Nanobody variants against the lactose-specific EIIA component

A helical surface that mixes carboxylates, lysines and exposed hydrophobic side chains poses a chemical problem: a binder must cover the nonpolar groups without paying too much to strip water from the charges beside them. The target here is the PTS system lactose-specific EIIA component from Bacillota, and the binder is a 120-residue nanobody. No experiment stands behind the structures or binding outcomes; all are computed predictions.

Target sequence: MESHEKTAFEIIAAAGDSFSLLIEAMKWAREGDFEKAEFKVKEADEILIKAHRLQTEIIVSETRGEKLEFSALLVHAQDHLMNAMLAKPFVLEIINLYKRLAQERGGK

Starting nanobody: DVQLVESGGGLVQAGGSLRLSCAASGFLLSDYTNYWGRQAPGKGREWVSGILRRGSYSVYASSVKGRFTISRDNAKNTLYLQMNNLKPEDTALYYCAREERFRGIISTYWGQGTQVTVSS

The two are predicted to dock like this:
């Protein structure tokens, strides 16, 4: 069914866009603009929530007895989503590290 | 066609207030991240404020935080910037923008702007 293929591509695109925003957040934090860095993290999270809802719709459909054909593309899309979700807490820790470094330089 | 039309600029004395509007047509503001930016004469563009597509979070440049407020009315498809306690440094062409991301490509569409002039 083309709808499952469409969903897989939407998840891949959202995961990639979210990951790109998390990388941007680290760039802003490195430059000392922690307000913009936090905004980029929130923007990335908004996109991940949408992608996670698409994944959840597939799971709910399966639990209701609808036939879902296994797809390597769907598995691949979910791997991309999981990687982006894992990246978020590491990016947050890196941003906190940049904040500490900025405070230590200014705290003398 | 996609359009962003800013209005509400003008001449105001220092300490005064203005409310800028940005009317969008051809698309819904709630489908995108929206920004206000400004450009002072002889200087580069700087971001001023942003709001997420769901309206759940807003950000401000440090130079305007506490004085400016971004908001959006989805029913009117209009973005606002309330500017209080204006300073001569706030003099600039103010423009709104929408940011679109598609498969790793970032594109920004912005309006022509509205002039804000703050006299001392």
């Amino acid at each position: 069914m083309e709808s499952h293929e469409k969903t897989a591509f939407e998840i891949i695109a959202a995961a990639g866009d979210s990951f790109s925003l998390l990388i941007e957040a680290m760039k802003w934090a490195r430059e000392g603009d922690f307000e913009k860095a936090e905004f980029k993290v929130k923007e990335a999270d908004e996109i991940l929530i949408k992608a996670h809802r698409l994944q959840t719709e597939i799971i709910v459909s399966e639990t209701r007895g609808e036939k879902l054909e296994f797809s390597a593309l769907l598995v691949h899309a979910q791997d991309h989503l999981m990687n982006a979700m894992l990246a978020k807490p590491f990016v947050l820790e890196i941003i906190n590290l940049y904040k500490r470094l900025a405070q230590e330089r200014g705290g003398k | 066609d996609v359009q962003l039309v800013e209005s509400g600029g003008g001449l105001v004395q220092a300490g005064g207030s203005l409310r800028l509007s940005c009317a969008a047509s051809g698309f819904l503001l709630s489908d995108y991240t929206n920004y206000w930016g400004r450009q002072a004469p002889g200087k580069g563009r700087e971001w001023v404020s942003g709001i997420l597509r769901r309206g759940s979070y807003s950000v401000y440049a440090s130079s305007v935080k506490g004085r400016f407020t971004i908001s959006r009315d989805n029913a009117k498809n209009t973005l606002y910037l309330q500017m209080n306690n204006l300073k001569p440094e706030d003099t600039a062409l103010y423009y709104c923008a929408r940011e679109e991301r598609f498969r790793g490509i970032i594109s920004t569409y912005w309006g022509q702007g509205t002039q804000v002039t703050v006299s001392s």

Numbering runs sequentially along each chain, without an antibody scheme. Mutated residues belong to the binder, and the residues they touch belong to the target. Each variant is made from the template, the best design so far, which changes only where stated.

Variant 1 is V59A, in CDR2, where valine rests against target E35 and F39. Predicted standing against the template: about level. Alanine keeps F39 and gives up E35, suggesting that this E35 contact is worth little. The template keeps V59.

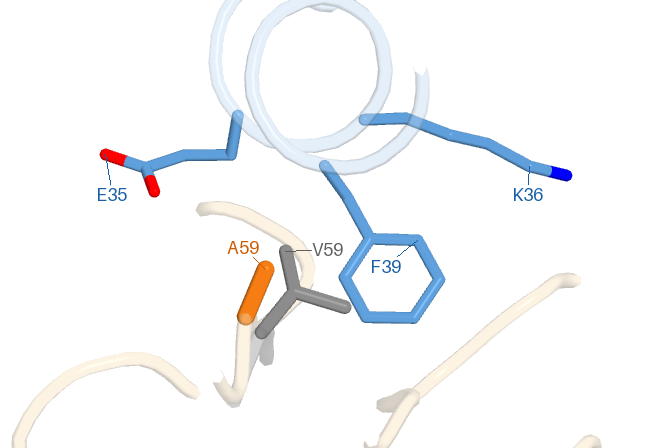
V59A beside target E35, K36 and F39, with the old side chain gray, the new one orange and target residues blue. Here and below, any dashes link polar atoms that lie close in one sampled model; only those that persist from model to model count as bonds in the text.

Variant 2 is Y35P/R101I. Y35 in CDR1 touches F39 and hydrogen-bonds to K40; R101 in CDR3 lies along D17 and L21, salt-bridges E24 and sits near the positive K40. Introducing the pair is predicted to lower binding. No reliable pose emerges, so neither mutation can be singled out.

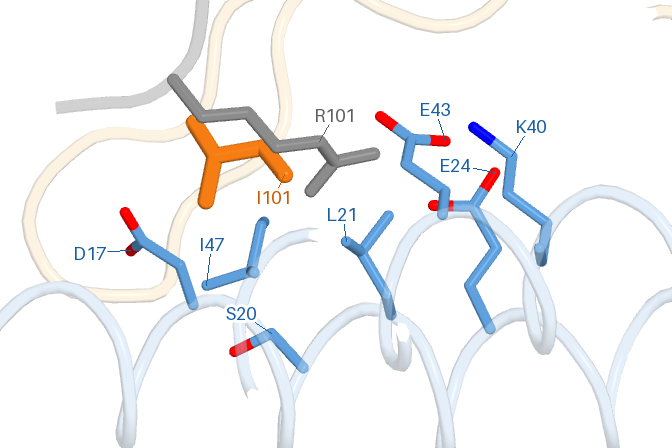
R101I among target D17, L21, E24 and K40.

Variant 3 is R54S, in CDR2. The arginine touches E46, bonds to it through the backbone and sits near the target's R53. Bottom line on R54S: improved predicted binding. Binder S54 and S56 now both hydrogen-bond to E46, while the binder's own R53 loses its salt bridge there. Less repulsion and well-placed hydroxyls probably outweigh that loss. R54S enters the template.

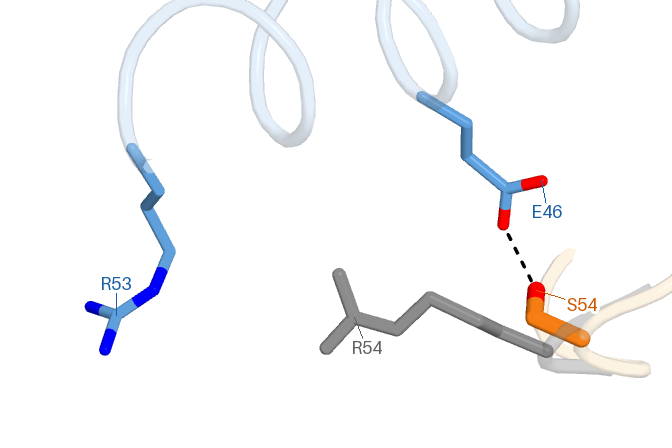
R54S beside target E46 and target R53.

Variant 4 is S58T/R103F. S58 in CDR2 has no stable partner, and R103 in CDR3 only grazes D17. Predicted standing against the template: ahead. F103 covers I12 and A13 and makes a backbone hydrogen bond to D17, binder G104 adds one to S20, and T58 brushes F39. Burial of the nonpolar patch is a plausible reason, though neither mutation is tested alone. Both carry forward.

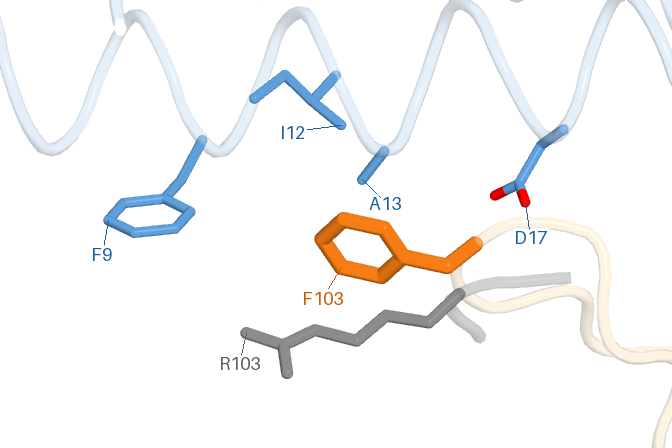
R103F beside target F9, I12, A13 and D17.

Variant 5 is T33N/L52K. T33 in CDR1 touches F39 and hydrogen-bonds to E43; L52 in CDR2 nestles among F39, K42, E43 and E46. Introducing both is expected to lower binding sharply. The pose is uncertain, but both mutations add polarity beside F39, which may be the cost.

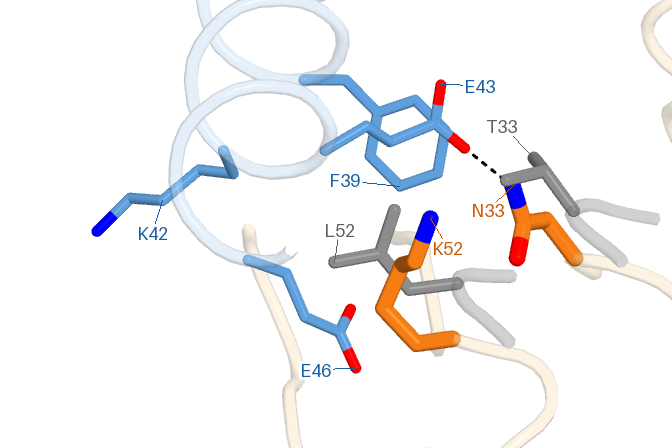
T33N/L52K with target F39, K42, E43 and E46.

Variant 6 is S54K, replacing a serine that hydrogen-bonds to E46. Bottom line on S54K: much poorer predicted binding. Lysine leans on E46 without that bond and puts positive charge near target R53, probably restoring the repulsion that arginine faced.

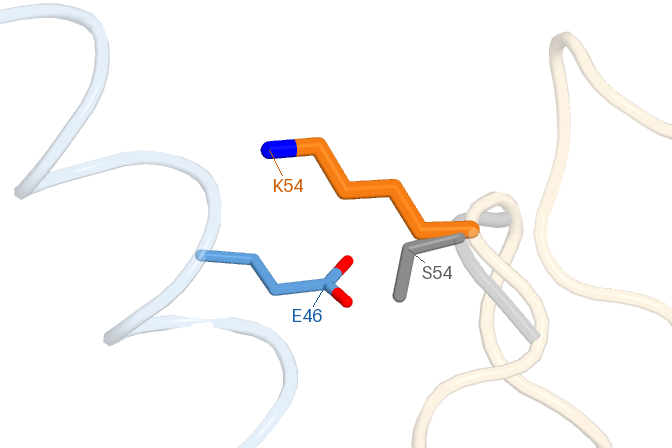
S54K beside target E46.

Variant 7 is T33H/R101Y, changing the residues against F39 and E43 and against D17 and L21, respectively. Computed standing against the template: far behind. The rings may be too bulky, but there is no dependable pose to confirm it.

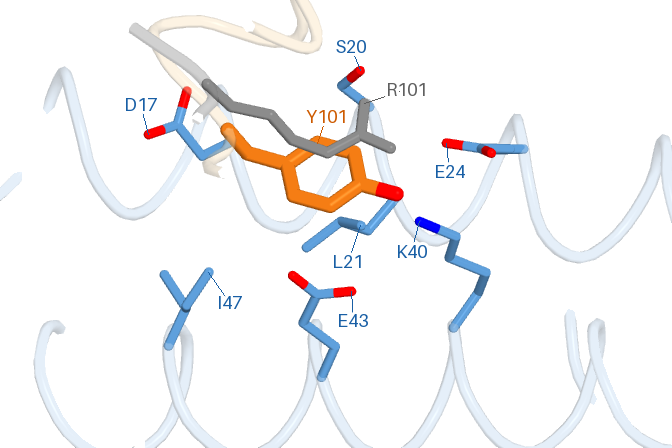
R101Y laid onto the template's pose, near target D17, L21, E24 and K40.

Variant 8 is T33P/V59A. Both old residues touch F39; T33 also bonds to E43, and V59 reaches E35. Introducing the pair lowers modelled binding. P33 only touches E43, A59 only F39, and binder W47 gains F39 but loses W28 and its hydrogen bond to D33. Since V59A alone was about neutral earlier, proline is the likelier cause.

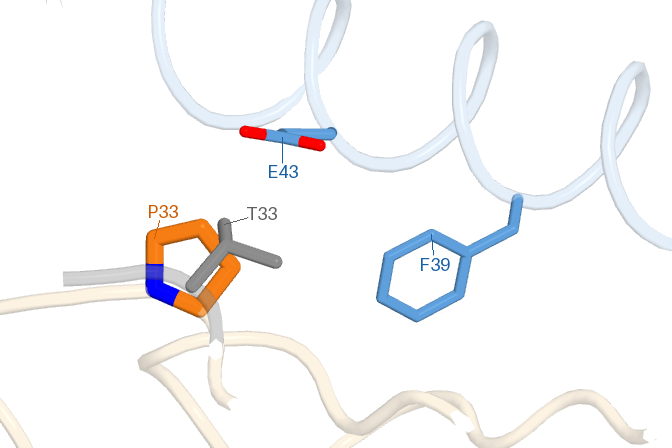
T33P beside target F39 and E43.

Variant 9 is L52T/V59A. L52 contacts F39, K42, E43 and E46, and V59 contacts E35 and F39. Bottom line on the pair: poorer predicted binding. Those partners all remain and T52 adds a hydrogen bond to E46, but binder W47 again loses W28 and its D33 bond. New backbone bonds to E46 and E35 apparently cannot make up for this and for the smaller nonpolar surface.

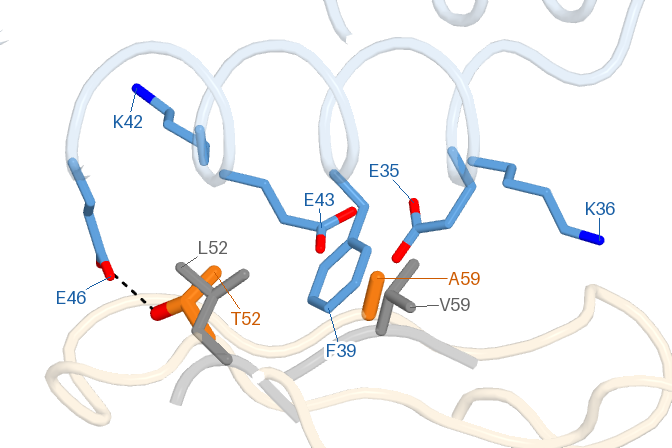
L52T/V59A with target E35, F39, K42, E43 and E46.

Variant 10 is Y57W/F103L. Y57 in CDR2 lies across E38, F39 and K42 and hydrogen-bonds to E38; F103 covers I12 and A13. Predicted standing against the template: behind. W57 lacks the hydrogen bond, L103 leaves the nonpolar patch, and binder G104 loses S20, although binder F102 picks up F9 and A13. Both mutations may contribute.

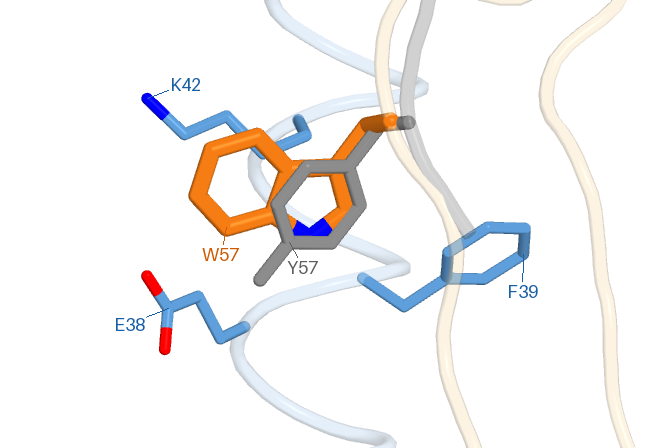
Y57W beside target E38, F39 and K42.

Variant 11 is I51L/S56R, in CDR2. I51 skims F39, and S56 hydrogen-bonds to E46. Introducing them is predicted to weaken binding. L51 remains peripheral, R56 hardly reaches E46, and binder Y57 shifts from E38 and F39 toward E46. The long arginine may disturb its neighbour while gaining no salt bridge.

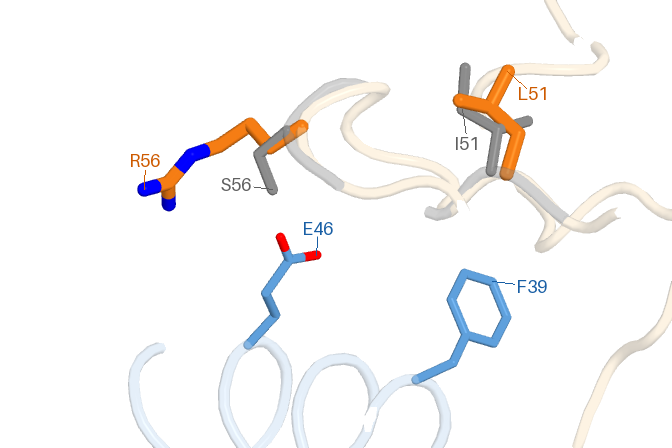
I51L/S56R with target F39 and E46.

Variant 12 is S54L/F103V. S54 bonds to E46, and F103 sits on I12 and A13. Bottom line on the pair: much poorer computed binding. L54 holds E46 through packing and its backbone, and binder R53 regains its salt bridge, but V103 misses the patch and binder G104 loses S20. Removing both hydroxyl and ring probably accounts for the drop.

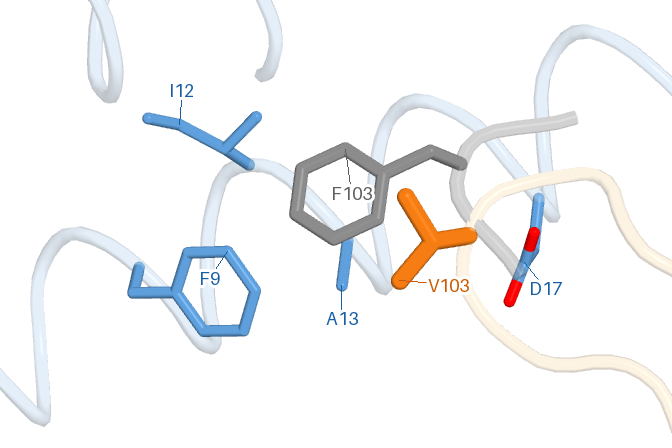
F103V beside target F9, I12, A13 and D17.

Variant 13 is L52N, at the leucine between F39, K42, E43 and E46. Predicted standing against the template: far behind. Asparagine retains only F39, binder S56 loses its E46 bond, and binder Y57 loses E38. This single mutation suggests that leucine's nonpolar bulk seats the surrounding loop.

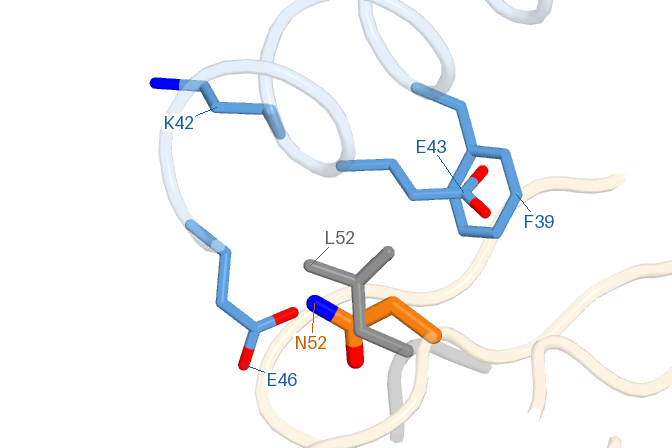
L52N among target F39, K42, E43 and E46.

Variant 14 is L52E/Y57T, replacing two residues that share F39 and K42 as partners. Introducing both is expected to lower binding greatly. No trustworthy pose results; a carboxylate near target E43 and E46 would plausibly be repelled, and threonine covers less surface than tyrosine.

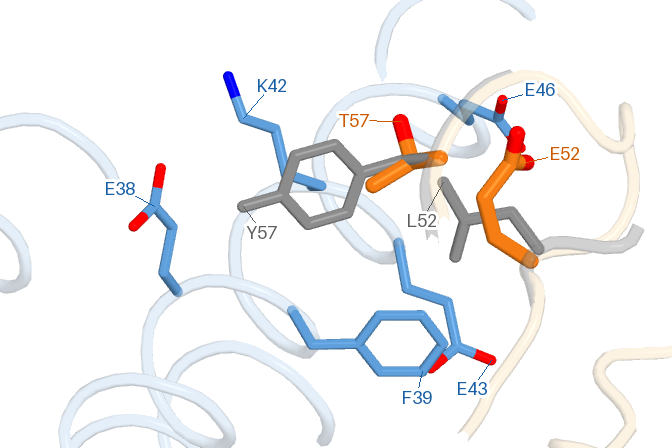
L52E/Y57T laid onto the template's pose, near target E38, F39, K42, E43 and E46.

Variant 15 is Y57W alone, at the tyrosine spanning E38, F39 and K42. Bottom line on Y57W: poorer predicted binding. Tryptophan keeps F39 and K42 but loses E38 entirely, so the smaller ring with its hydroxyl seems the better fit.

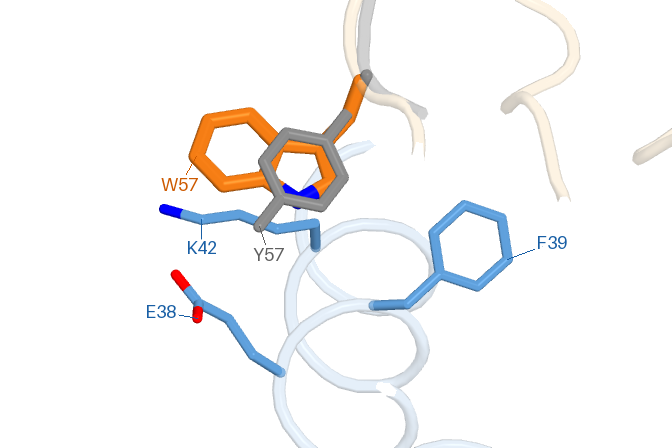
Y57W with target E38, F39 and K42.

Variant 16 is Y57E, replacing the same ring and its bond to E38. Modelled standing against the template: behind. The nanobody adopts a different pose, with E57 hydrogen-bonded to target H76 and H80. Lost aromatic packing and repulsion from E38 may disfavor the original arrangement.

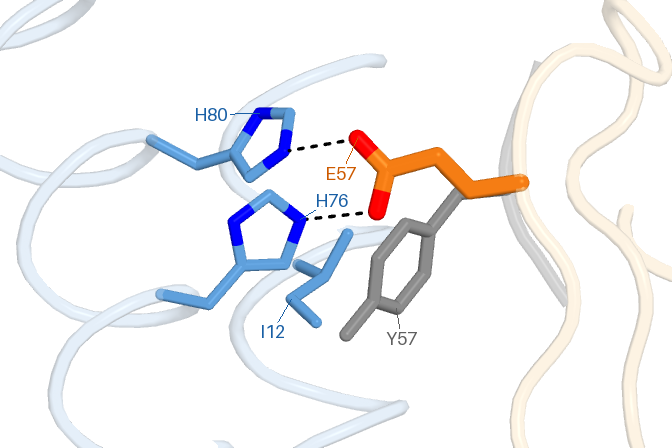
Y57E near target I12, H76 and H80, with the old binder laid onto the new pose.

Variant 17 is T33V/R101L. T33 touches F39 and bonds to E43; R101 rests on D17 and L21, with no E24 salt bridge in this template. Introducing the pair is predicted to raise binding. Both new residues keep the same packing partners, though the E43 hydrogen bond goes. Aliphatic groups may be cheaper to bury against F39 and L21, but the credit cannot be divided. Both enter the template.

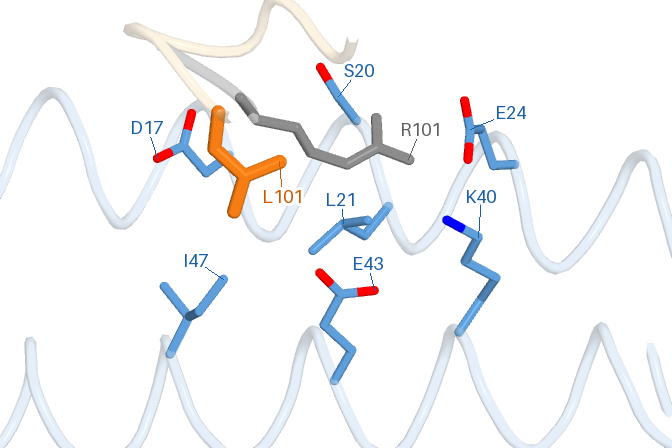
R101L among target D17, L21, E24 and K40.

Variant 18 is L52Y/E99Y. L52 sits among F39, K42, E43 and E46; E99 in CDR3 salt-bridges K40 while lying near the negative E24 and E43. Bottom line on the pair: much poorer predicted binding. Without a reliable pose, crowding at binder position 52 and loss of the salt bridge remain conjectures.

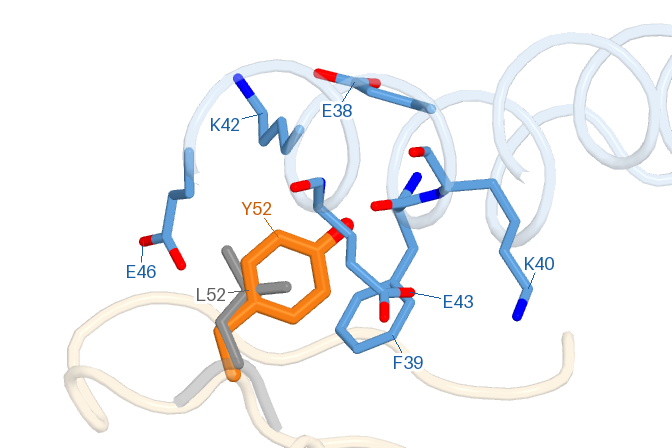
L52Y laid onto the template's pose, near target F39, K42, E43 and E46.

Variant 19 is L101W/I105L, in CDR3. L101 lies on D17 and L21, and I105 grazes D17. Predicted standing against the template: far behind. W101 adds contact with S20 and L105 has no stable partner, while binder G104 and S56 lose their bonds to S20 and E46. The large indole may push the binder out of register, though its effect is not isolated.

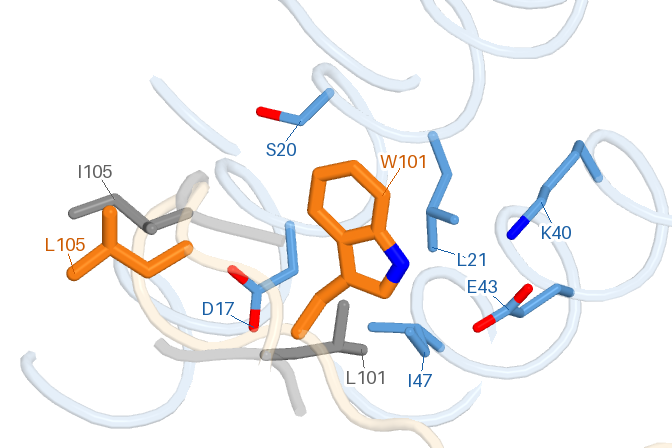
L101W/I105L with target D17, S20 and L21.

The best design is variant 17, which carries T33V/R54S/S58T/R101L/R103F and ranks far above the start in predicted binding, with a confidently modelled interface.

Final nanobody: DVQLVESGGGLVQAGGSLRLSCAASGFLLSDYVNYWGRQAPGKGREWVSGILRSGSYTVYASSVKGRFTISRDNAKNTLYLQMNNLKPEDTALYYCAREELFFGIISTYWGQGTQVTVSS

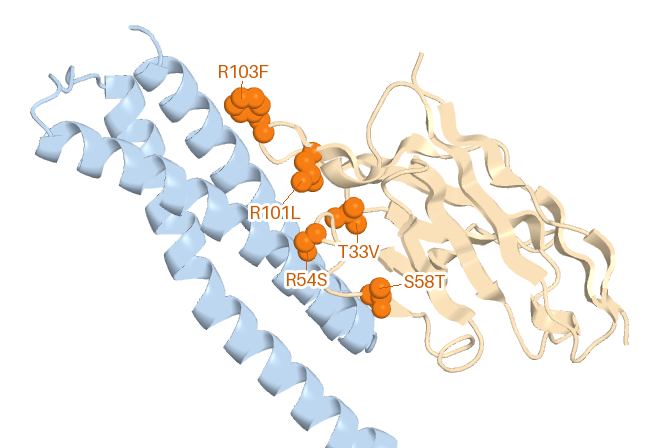
The final complex, with the target pale blue, the binder pale orange and side chains that differ from the start as orange spheres.

The predictions favor a nonpolar cluster around target F39, built from binder V33, Y35, L52, Y57 and V59. Leucine at 52 and tyrosine at 57 have the clearest support, although the Y57 bond to E38 is absent from the final model; position 59 tolerates alanine. In CDR3 they favor phenylalanine at 103 over I12 and A13 and leucine at 101 against L21, preferences that, like valine at 33, rest on paired mutations.

Around this packing, they favor small hydroxyl side chains at binder positions 54 and 56 for target E46. The best design also keeps CDR3 backbone bonds to D17 and S20, framework W47 against W28, D33 and K36, and salt bridges from binder K65 to E35 and binder E99 to K40. They argue against long cations at 54 or 56 despite the nearby glutamate, polar residues at 52, smaller aliphatic residues at 103, and bulky rings at 33, 52 or 101.